# Designing a nanobody against translation initiation factor IF-3

The target is IF-3, a bacterial protein that helps the small ribosomal subunit begin translation. The site in question spans a helix, a neighbouring strand and nearby loops. Our binder is a nanobody of 125 residues.

Target sequence: MCKIMDYGKYKFEQKKKEKEAKKKQRAKMQNVKEIKFRVKIEDHDYRTKVKHIREFIEDGDKVKVWIWFRGRENVHPEIGERLAHRIIEDLSDIAKVEKPPKKEGRNMIFTLVPKQ

Starting nanobody: QVQLVETGGGLVQTGGSLRLSCKASGRTFIVVLMGWFRQAPGKERDFVAKIFSGGRKTTYADSVKGRFTISRDNASNMVYLLMNNLKPEDTAVYYCAASVSGSDDATEPEDYDYWGQGTQVTVSS

Predicted structure:
Amino acid sequence: MCKIMDYGKYKFEQKKKEKEAKKKQRAKMQNVKEIKFRVKIEDHDYRTKVKHIREFIEDGDKVKVWIWFRGRENVHPEIGERLAHRIIEDLSDIAKVEKPPKKEGRNMIFTLVPKQ
Amino acid sequence: QVQLVETGGGLVQTGGSLRLSCKASGRTFIVVLMGWFRQAPGKERDFVAKIFSGGRKTTYADSVKGRFTISRDNASNMVYLLMNNLKPEDTAVYYCAASVSGSDDATEPEDYDYWGQGTQVTVSS
Repeated sequence: MCKIMDYGKYKFEQKKKEKEAKKKQRAKMQNVKEIKFRVKIEDHDYRTKVKHIREFIEDGDKVKVWIWFRGRENVHPEIGERLAHRIIEDLSDIAKVEKPPKKEGRNMIFTLVPKQ
Repeated sequence: QVQLVETGGGLVQTGGSLRLSCKASGRTFIVVLMGWFRQAPGKERDFVAKIFSGGRKTTYADSVKGRFTISRDNASNMVYLLMNNLKPEDTAVYYCAASVSGSDDATEPEDYDYWGQGTQVTVSS
């Protein structure tokens, strides 16, 4: 009776279990937090957001950083590049860059991960 | 994607000064850390100094602290190494290097993604 039971169904269920286990493992390995900065962010708000990034990185999370441009600022990507590099420099004791700064529409985006 | 060109090497007497320059071109905005290394004949490529693209964090090898200064000009994509009080043991080929992922721990050649061709510095007795 067990021998006649559908071996194909058994194999299908095993493959399904393996896919679910791999999916759960990937989810555990990838906690991604997102934080947005205005390109002309003021110092107090800057310090608050960098503190949050630091906490996320110390928890082992990946952080996706968005720098948002308003109006005519969008024709001056160098402002966002300076801000991105300042953030990276301020966090270089605990983080490294996974994805370098890239301008996409009205945003500049980069990704930080724990340096270890 | 990023090209680095060193200039400013040459012959100088002990106690003299020299300023090296490194011009970065191409996709320079991906570079977060720039550094200088040096290689004496028969030796490995050794760390000298590094500076983050924000311009505030610098690190120096112990052998050059107080004598060398790394700086940068973001407007021109230039990094400089001002070398004062030069000694014969500073004789080497000096290389500019760039990292796209850099952290405070980046003091090994393997931590850097792009390299210049080098400029010779010779310090005579």

All structures and outcomes here are computational predictions, untested by experiment. Residues are numbered sequentially along each chain, with no antibody numbering scheme. Every substitution is made in the nanobody, and each candidate is compared with the parent sequence, the best design up to that point.

1. Q: Do phenylalanine 52 to leucine and aspartate 104 to lysine tighten or loosen the modelled complex? A: They loosen it greatly. In the parent, Phe52 in CDR2 rests against target Glu89 and Ser92, while Asp104 in CDR3 hydrogen-bonds to that same serine. Shrinking one and reversing the other's charge may undermine this shared foothold, but the candidate has no reliable pose to inspect.

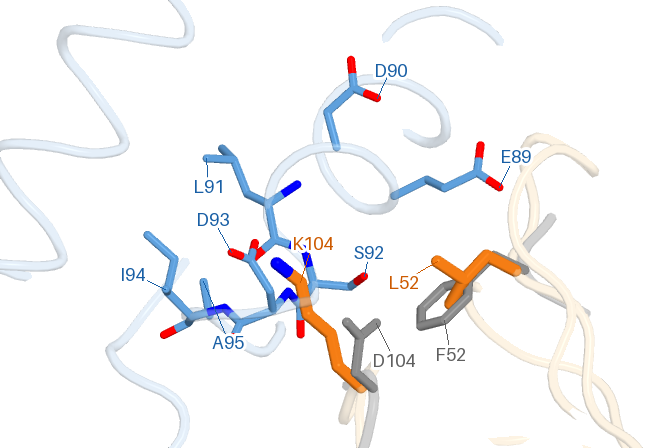
Phenylalanine 52 to leucine and aspartate 104 to lysine, overlaid on the parent's pose near target Glu89, Ser92 and Asp93, with old side chains gray, new ones orange and target residues blue. Only one of the repeated predictions is pictured each time, with dashes for its possible hydrogen bonds; a bond that most other predictions lack is treated as absent in the text.

2. Q: What is the predicted binding consequence of serine 53 to threonine with serine 103 to alanine? A: Decline. Thr53 still touches target His85 but lacks the serine's hydrogen bond to it, while Ala103 keeps the contact with target Lys115. The missing bond is a possible cause, though the pair cannot be separated.

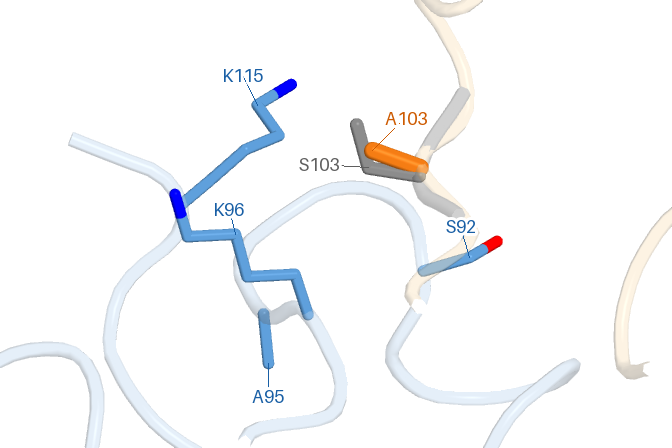
Serine 103 to alanine beside target Lys96 and Lys115.

3. Q: Is there any binding benefit from serine 53 to lysine and glycine 54 to aspartate? A: None; the pair is a large predicted liability. The parent's small residues sit by target His85, with Gly54 also grazing target Glu89. No dependable pose emerges, so crowding from lysine and repulsion between aspartate and Glu89 remain guesses.

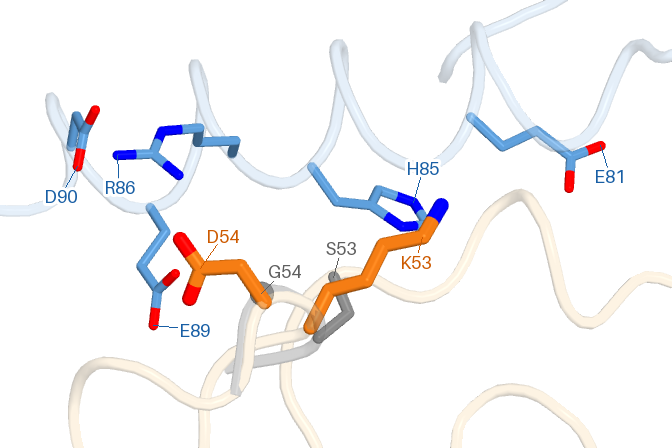
Serine 53 to lysine and glycine 54 to aspartate, overlaid on the parent's pose near target His85 and Glu89.

4. Q: Is the modelled complex tighter or looser with phenylalanine 52 to tryptophan and serine 53 to glutamate? A: Much looser. Both side chains grow where CDR2 meets target His85, Glu89 and Ser92, and one adds negative charge near that glutamate. They may not fit, but again the placement is too uncertain to read contacts.

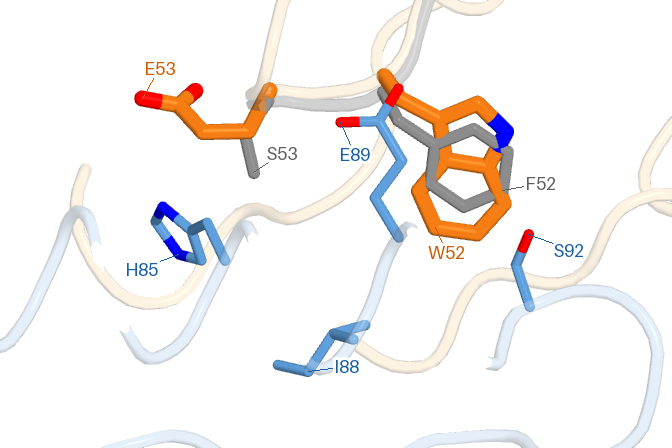
Phenylalanine 52 to tryptophan and serine 53 to glutamate near target His85, Ile88, Glu89 and Ser92.

5. Q: Which word describes the predicted effect of phenylalanine 29 to serine with serine 101 to threonine? A: Improvement. In CDR1, Ser29 gives up the ring's contact with target Pro101 but still touches target Glu81 and keeps a backbone hydrogen bond to target His85. In CDR3, Thr101 preserves the backbone pairing with target Val97. Threonine favors strand-like shapes and serine may suit a polar neighbour, so either could help. Both carry forward into the new parent sequence.

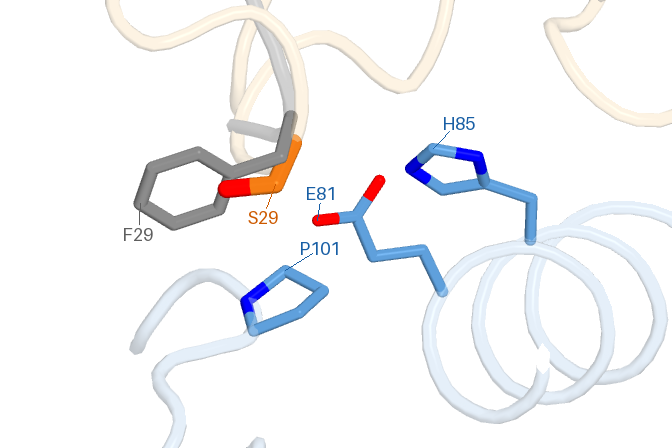
Phenylalanine 29 to serine beside target Glu81, His85 and Pro101.

6. Q: Does binding gain anything from serine 29 to phenylalanine and valine 31 to isoleucine? A: No, it is predicted to suffer badly. The restored ring reaches target Pro101 again and Ile31 keeps its backbone bond to target His85, but the nanobody's Gly55 loses its backbone bond to target Glu89. Extra bulk in CDR1 may shift how CDR2 sits.

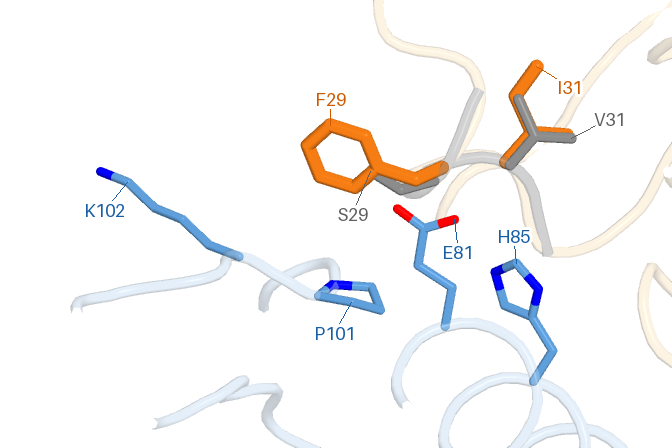
Serine 29 to phenylalanine and valine 31 to isoleucine near target Glu81, His85 and Pro101.

7. Q: Do aspartate 104 to leucine and aspartate 105 to serine tighten or loosen the computed complex? A: They loosen it. Leu104 retains the backbone pairing with target Ser92 but cannot form the side-chain hydrogen bond. Ser105 only brushes target Lys115, where aspartate makes a salt bridge. The bond from Gly55 to target Glu89 also goes. These polar losses plausibly account for the drop.

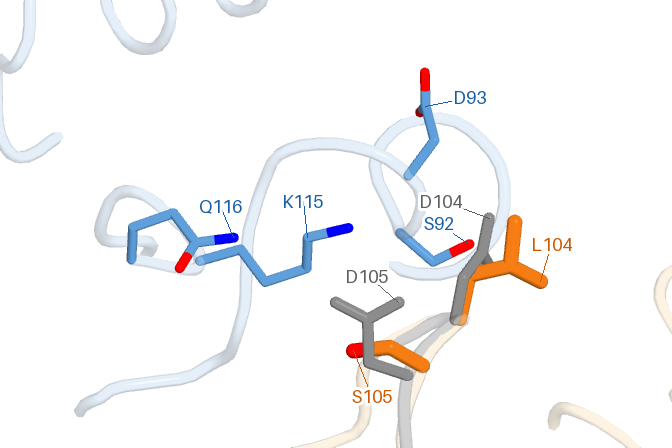
Aspartate 104 to leucine and aspartate 105 to serine near target Ser92, Asp93 and Lys115.

8. Q: What verdict sums up the binding prediction for serine 53 to alanine with valine 100 to glutamate? A: Decline, and a steep one. Ser53 merely packs against target His85 in this parent, and alanine does likewise. Glu100, like the valine, hardly touches target Val97 and Pro100. The visible damage is farther along CDR3, where Asp105 loses target Lys115, perhaps because the new charge near nonpolar residues rearranges the loop.

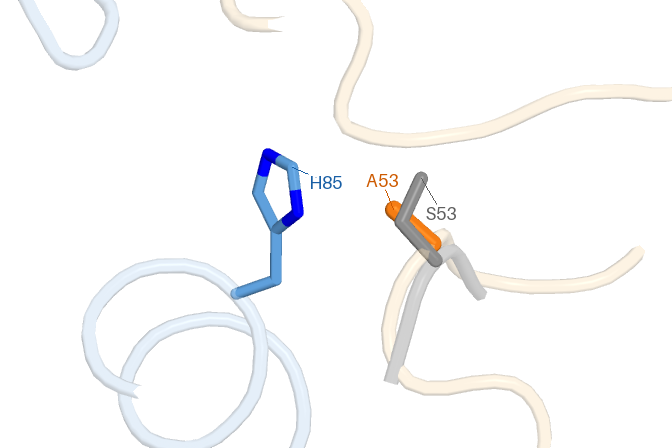
Serine 53 to alanine beside target His85.

9. Q: Any binding benefit from glycine 54 to alanine and alanine 106 to serine? A: Yes, a predicted benefit. Where glycine only grazes target His85 and Glu89, alanine packs against both, suggesting that a methyl group fills a small gap on the helix. Position 106 makes no lasting contact either way, though nearby Ser103 gains one with target Lys96. The credit cannot be divided, and both substitutions join the parent sequence.

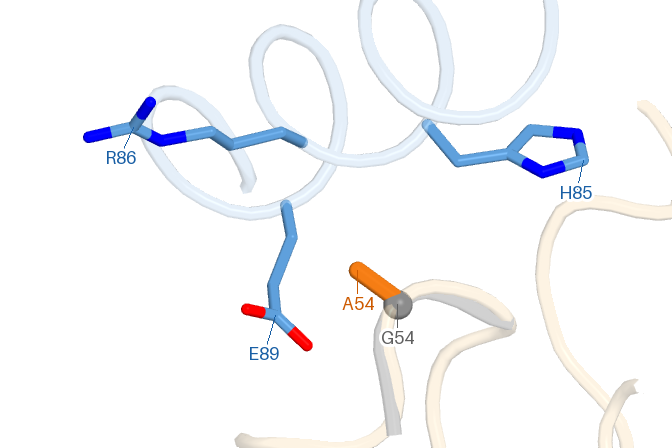
Glycine 54 to alanine near target His85, Arg86 and Glu89, with the earlier nanobody overlaid on the candidate's pose.

10. Q: Do glutamate 108 to arginine and aspartate 113 to asparagine make the modelled complex tighter or looser? A: Tighter. Neither CDR3 position touches the target consistently, before or after, so contacts do not explain the gain. The pair makes the nanobody's net charge more positive, which might act indirectly. Both stay in the parent sequence.

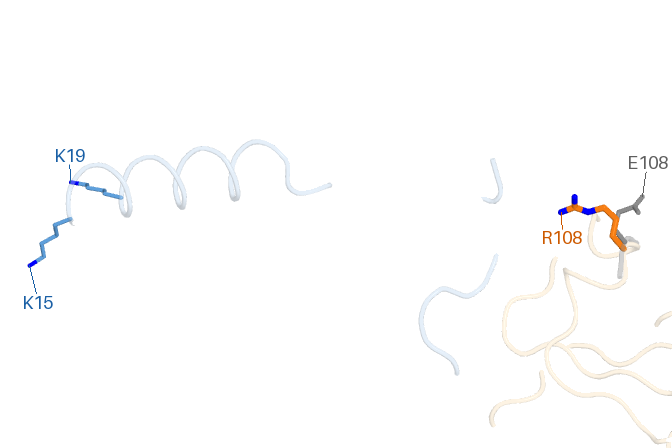
Glutamate 108 to arginine, shown with target Lys15 and Lys19.

11. Q: What do threonine 101 to asparagine and glycine 102 to leucine mean for predicted binding? A: Decline, by a wide margin. Thr101 pairs backbone to backbone with target Val97 and packs against it, whereas Asn101 uses its side chain to bond to the backbone of target Val97 and Glu98. Leu102 adds packing on target Ser92 and Val97, and Asp104 gains a backbone bond to target Lys115. However, Ser103 leaves both target lysines and Gly55 loses target Glu89. The new contacts seem a poor trade for the original strand pairing.

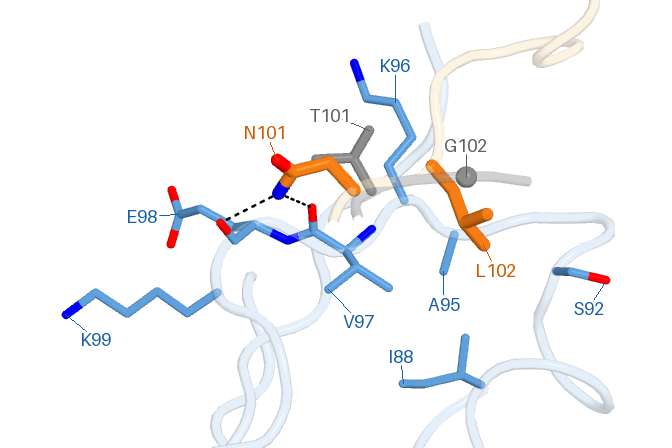
Threonine 101 to asparagine and glycine 102 to leucine near target Ser92, Val97 and Glu98.

12. Q: Is binding helped by arginine 56 to asparagine and aspartate 105 to glycine? A: No, the pair is a predicted liability. Asn56 removes a positive charge near target Arg86 and adds a hydrogen bond to target Glu89, both attractive on paper. But Gly105 lets go of target Lys115. Asp104 takes over that salt bridge while losing its side-chain bond to target Ser92, suggesting that one aspartate cannot do both jobs here.

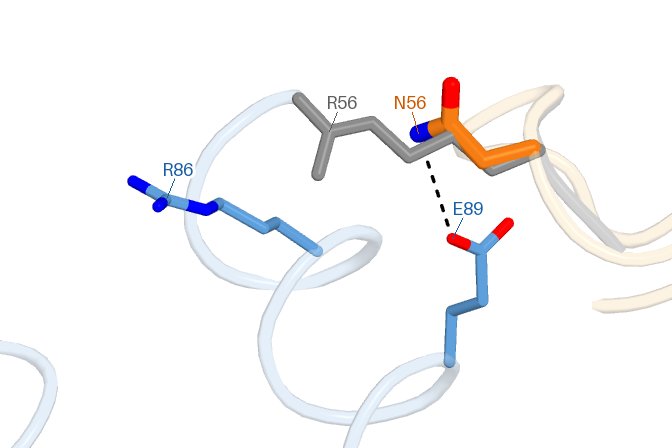
Arginine 56 to asparagine beside target Arg86 and Glu89.

13. Q: Do serine 103 to alanine and aspartate 105 to glycine tighten or loosen the predicted complex? A: They loosen it. Ala103 touches target Lys96 and Lys115 just as serine does, while Gly105 again forfeits the packing and salt bridge with Lys115. That recurring loss is the likelier cause, though neither substitution is tested alone.

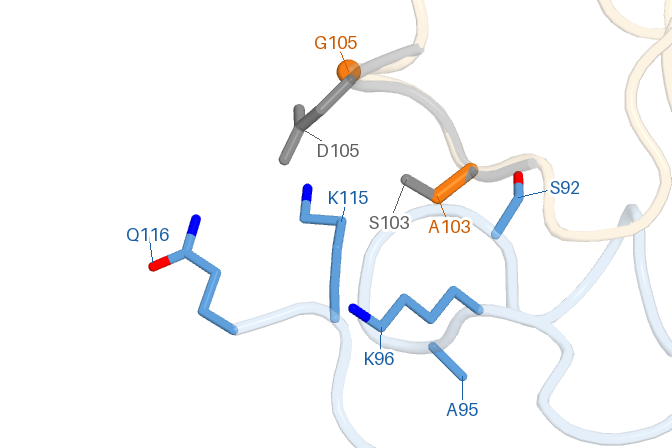
Serine 103 to alanine and aspartate 105 to glycine near target Lys96 and Lys115.

14. Q: Which word fits the computed binding effect of lysine 57 to histidine with aspartate 104 to leucine? A: Decline, and a large one. Lys57 hydrogen-bonds to target Ser92 and the backbone of target Glu89; the shorter histidine still bonds to Glu89 but misses Ser92. Leu104 drops its side-chain bond to that serine too. Val32 also loses target Val97, and Ser103 loses target Lys96. Weakening the hold on Ser92 from both loops may unsettle the surrounding interface.

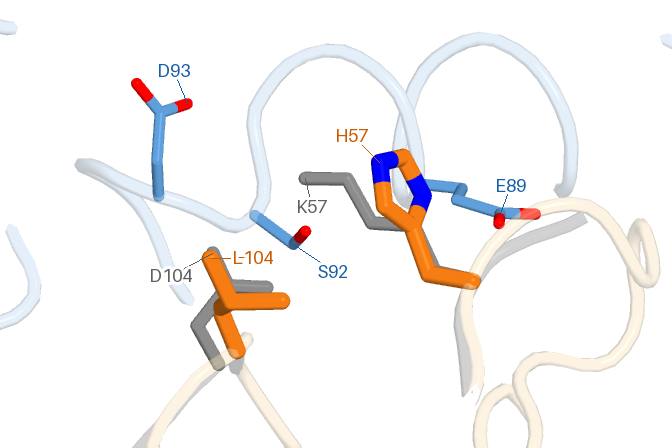
Lysine 57 to histidine and aspartate 104 to leucine near target Glu89, Ser92 and Asp93.

15. Q: Any advantage for binding in phenylalanine 52 to tyrosine and serine 103 to lysine? A: None; the predicted cost is heavy. Tyr52 keeps the ring's contacts with target Glu89 and Ser92. Lys103, however, leaves target Lys96 and Lys115, as like-charge repulsion would suggest. Asp104 loses its backbone pairing with target Ser92, and both Val32 and Thr101 stop packing on target Val97, consistent with a displaced CDR3.

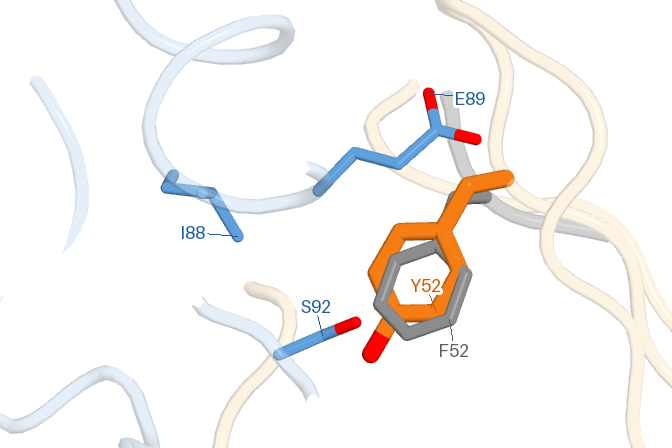
Phenylalanine 52 to tyrosine beside target Ile88, Glu89 and Ser92.

16. Q: Do valine 31 to aspartate and arginine 56 to leucine leave the modelled complex tighter or looser? A: Far looser. Asp31 loses the backbone bond to target His85. Leu56 avoids the like charge of target Arg86 and keeps its backbone bond to target Glu89, but no longer packs there. Neighbours shift as well: Val32 trades target Val97 for His85, Ser53 swaps packing on His85 for a hydrogen bond, and Ala54 trades Glu89 for Arg86. The loops appear to settle less favorably on the helix.

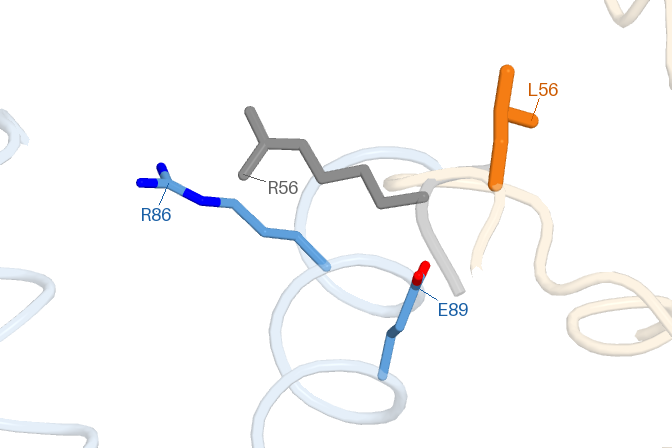
Arginine 56 to leucine beside target Arg86 and Glu89.

The best design overall is candidate 10, which has a confidently modelled interface and is predicted to bind far better than the start. It carries Ser29, Ala54, Thr101, Ser106, Arg108 and Asn113.

Final nanobody: QVQLVETGGGLVQTGGSLRLSCKASGRTSIVVLMGWFRQAPGKERDFVAKIFSAGRKTTYADSVKGRFTISRDNASNMVYLLMNNLKPEDTAVYYCAASVTGSDDSTRPEDYNYWGQGTQVTVSS

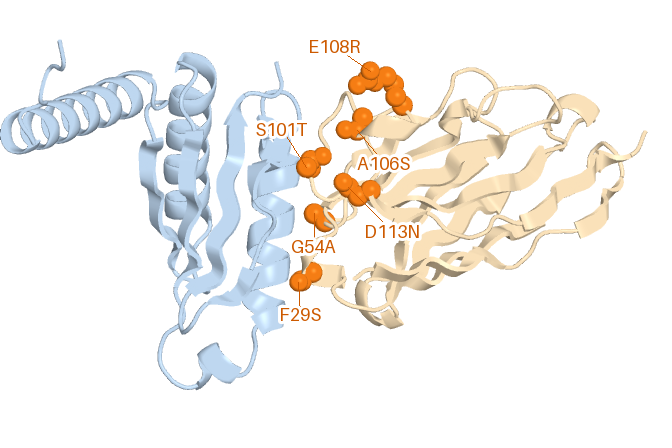
The whole final complex, with the target pale blue, the nanobody pale orange and side chains that differ from the start as orange spheres.

So what does IF-3 want from a binder? Substitutions come in pairs here, so preferences at single positions are inferences.

On the target helix, the predictions favor a close fit around His85 and Glu89, with small nanobody side chains at 29, 53 and 54, valine at 31 and phenylalanine at 52. Arg56 and Lys57 add backbone bonds to target Glu89, while Lys57 and Asp104 supply side-chain bonds to target Ser92.

Around the target strand, they favor Thr101 paired with target Val97, which Val32 also touches, followed by glycine at 102, a small uncharged residue at 103, and Asp105 for the salt bridge with target Lys115. Ser106, Arg108 and Asn113 accompany gains without steady contacts of their own.

The predictions argue against large or charged residues at nanobody positions 53 and 54, acids at 31 and 100, lysine at 103, and replacing either aspartate at 104 and 105. Extra contacts appear to be of little use when they disturb the backbone bonds holding the loops against the target.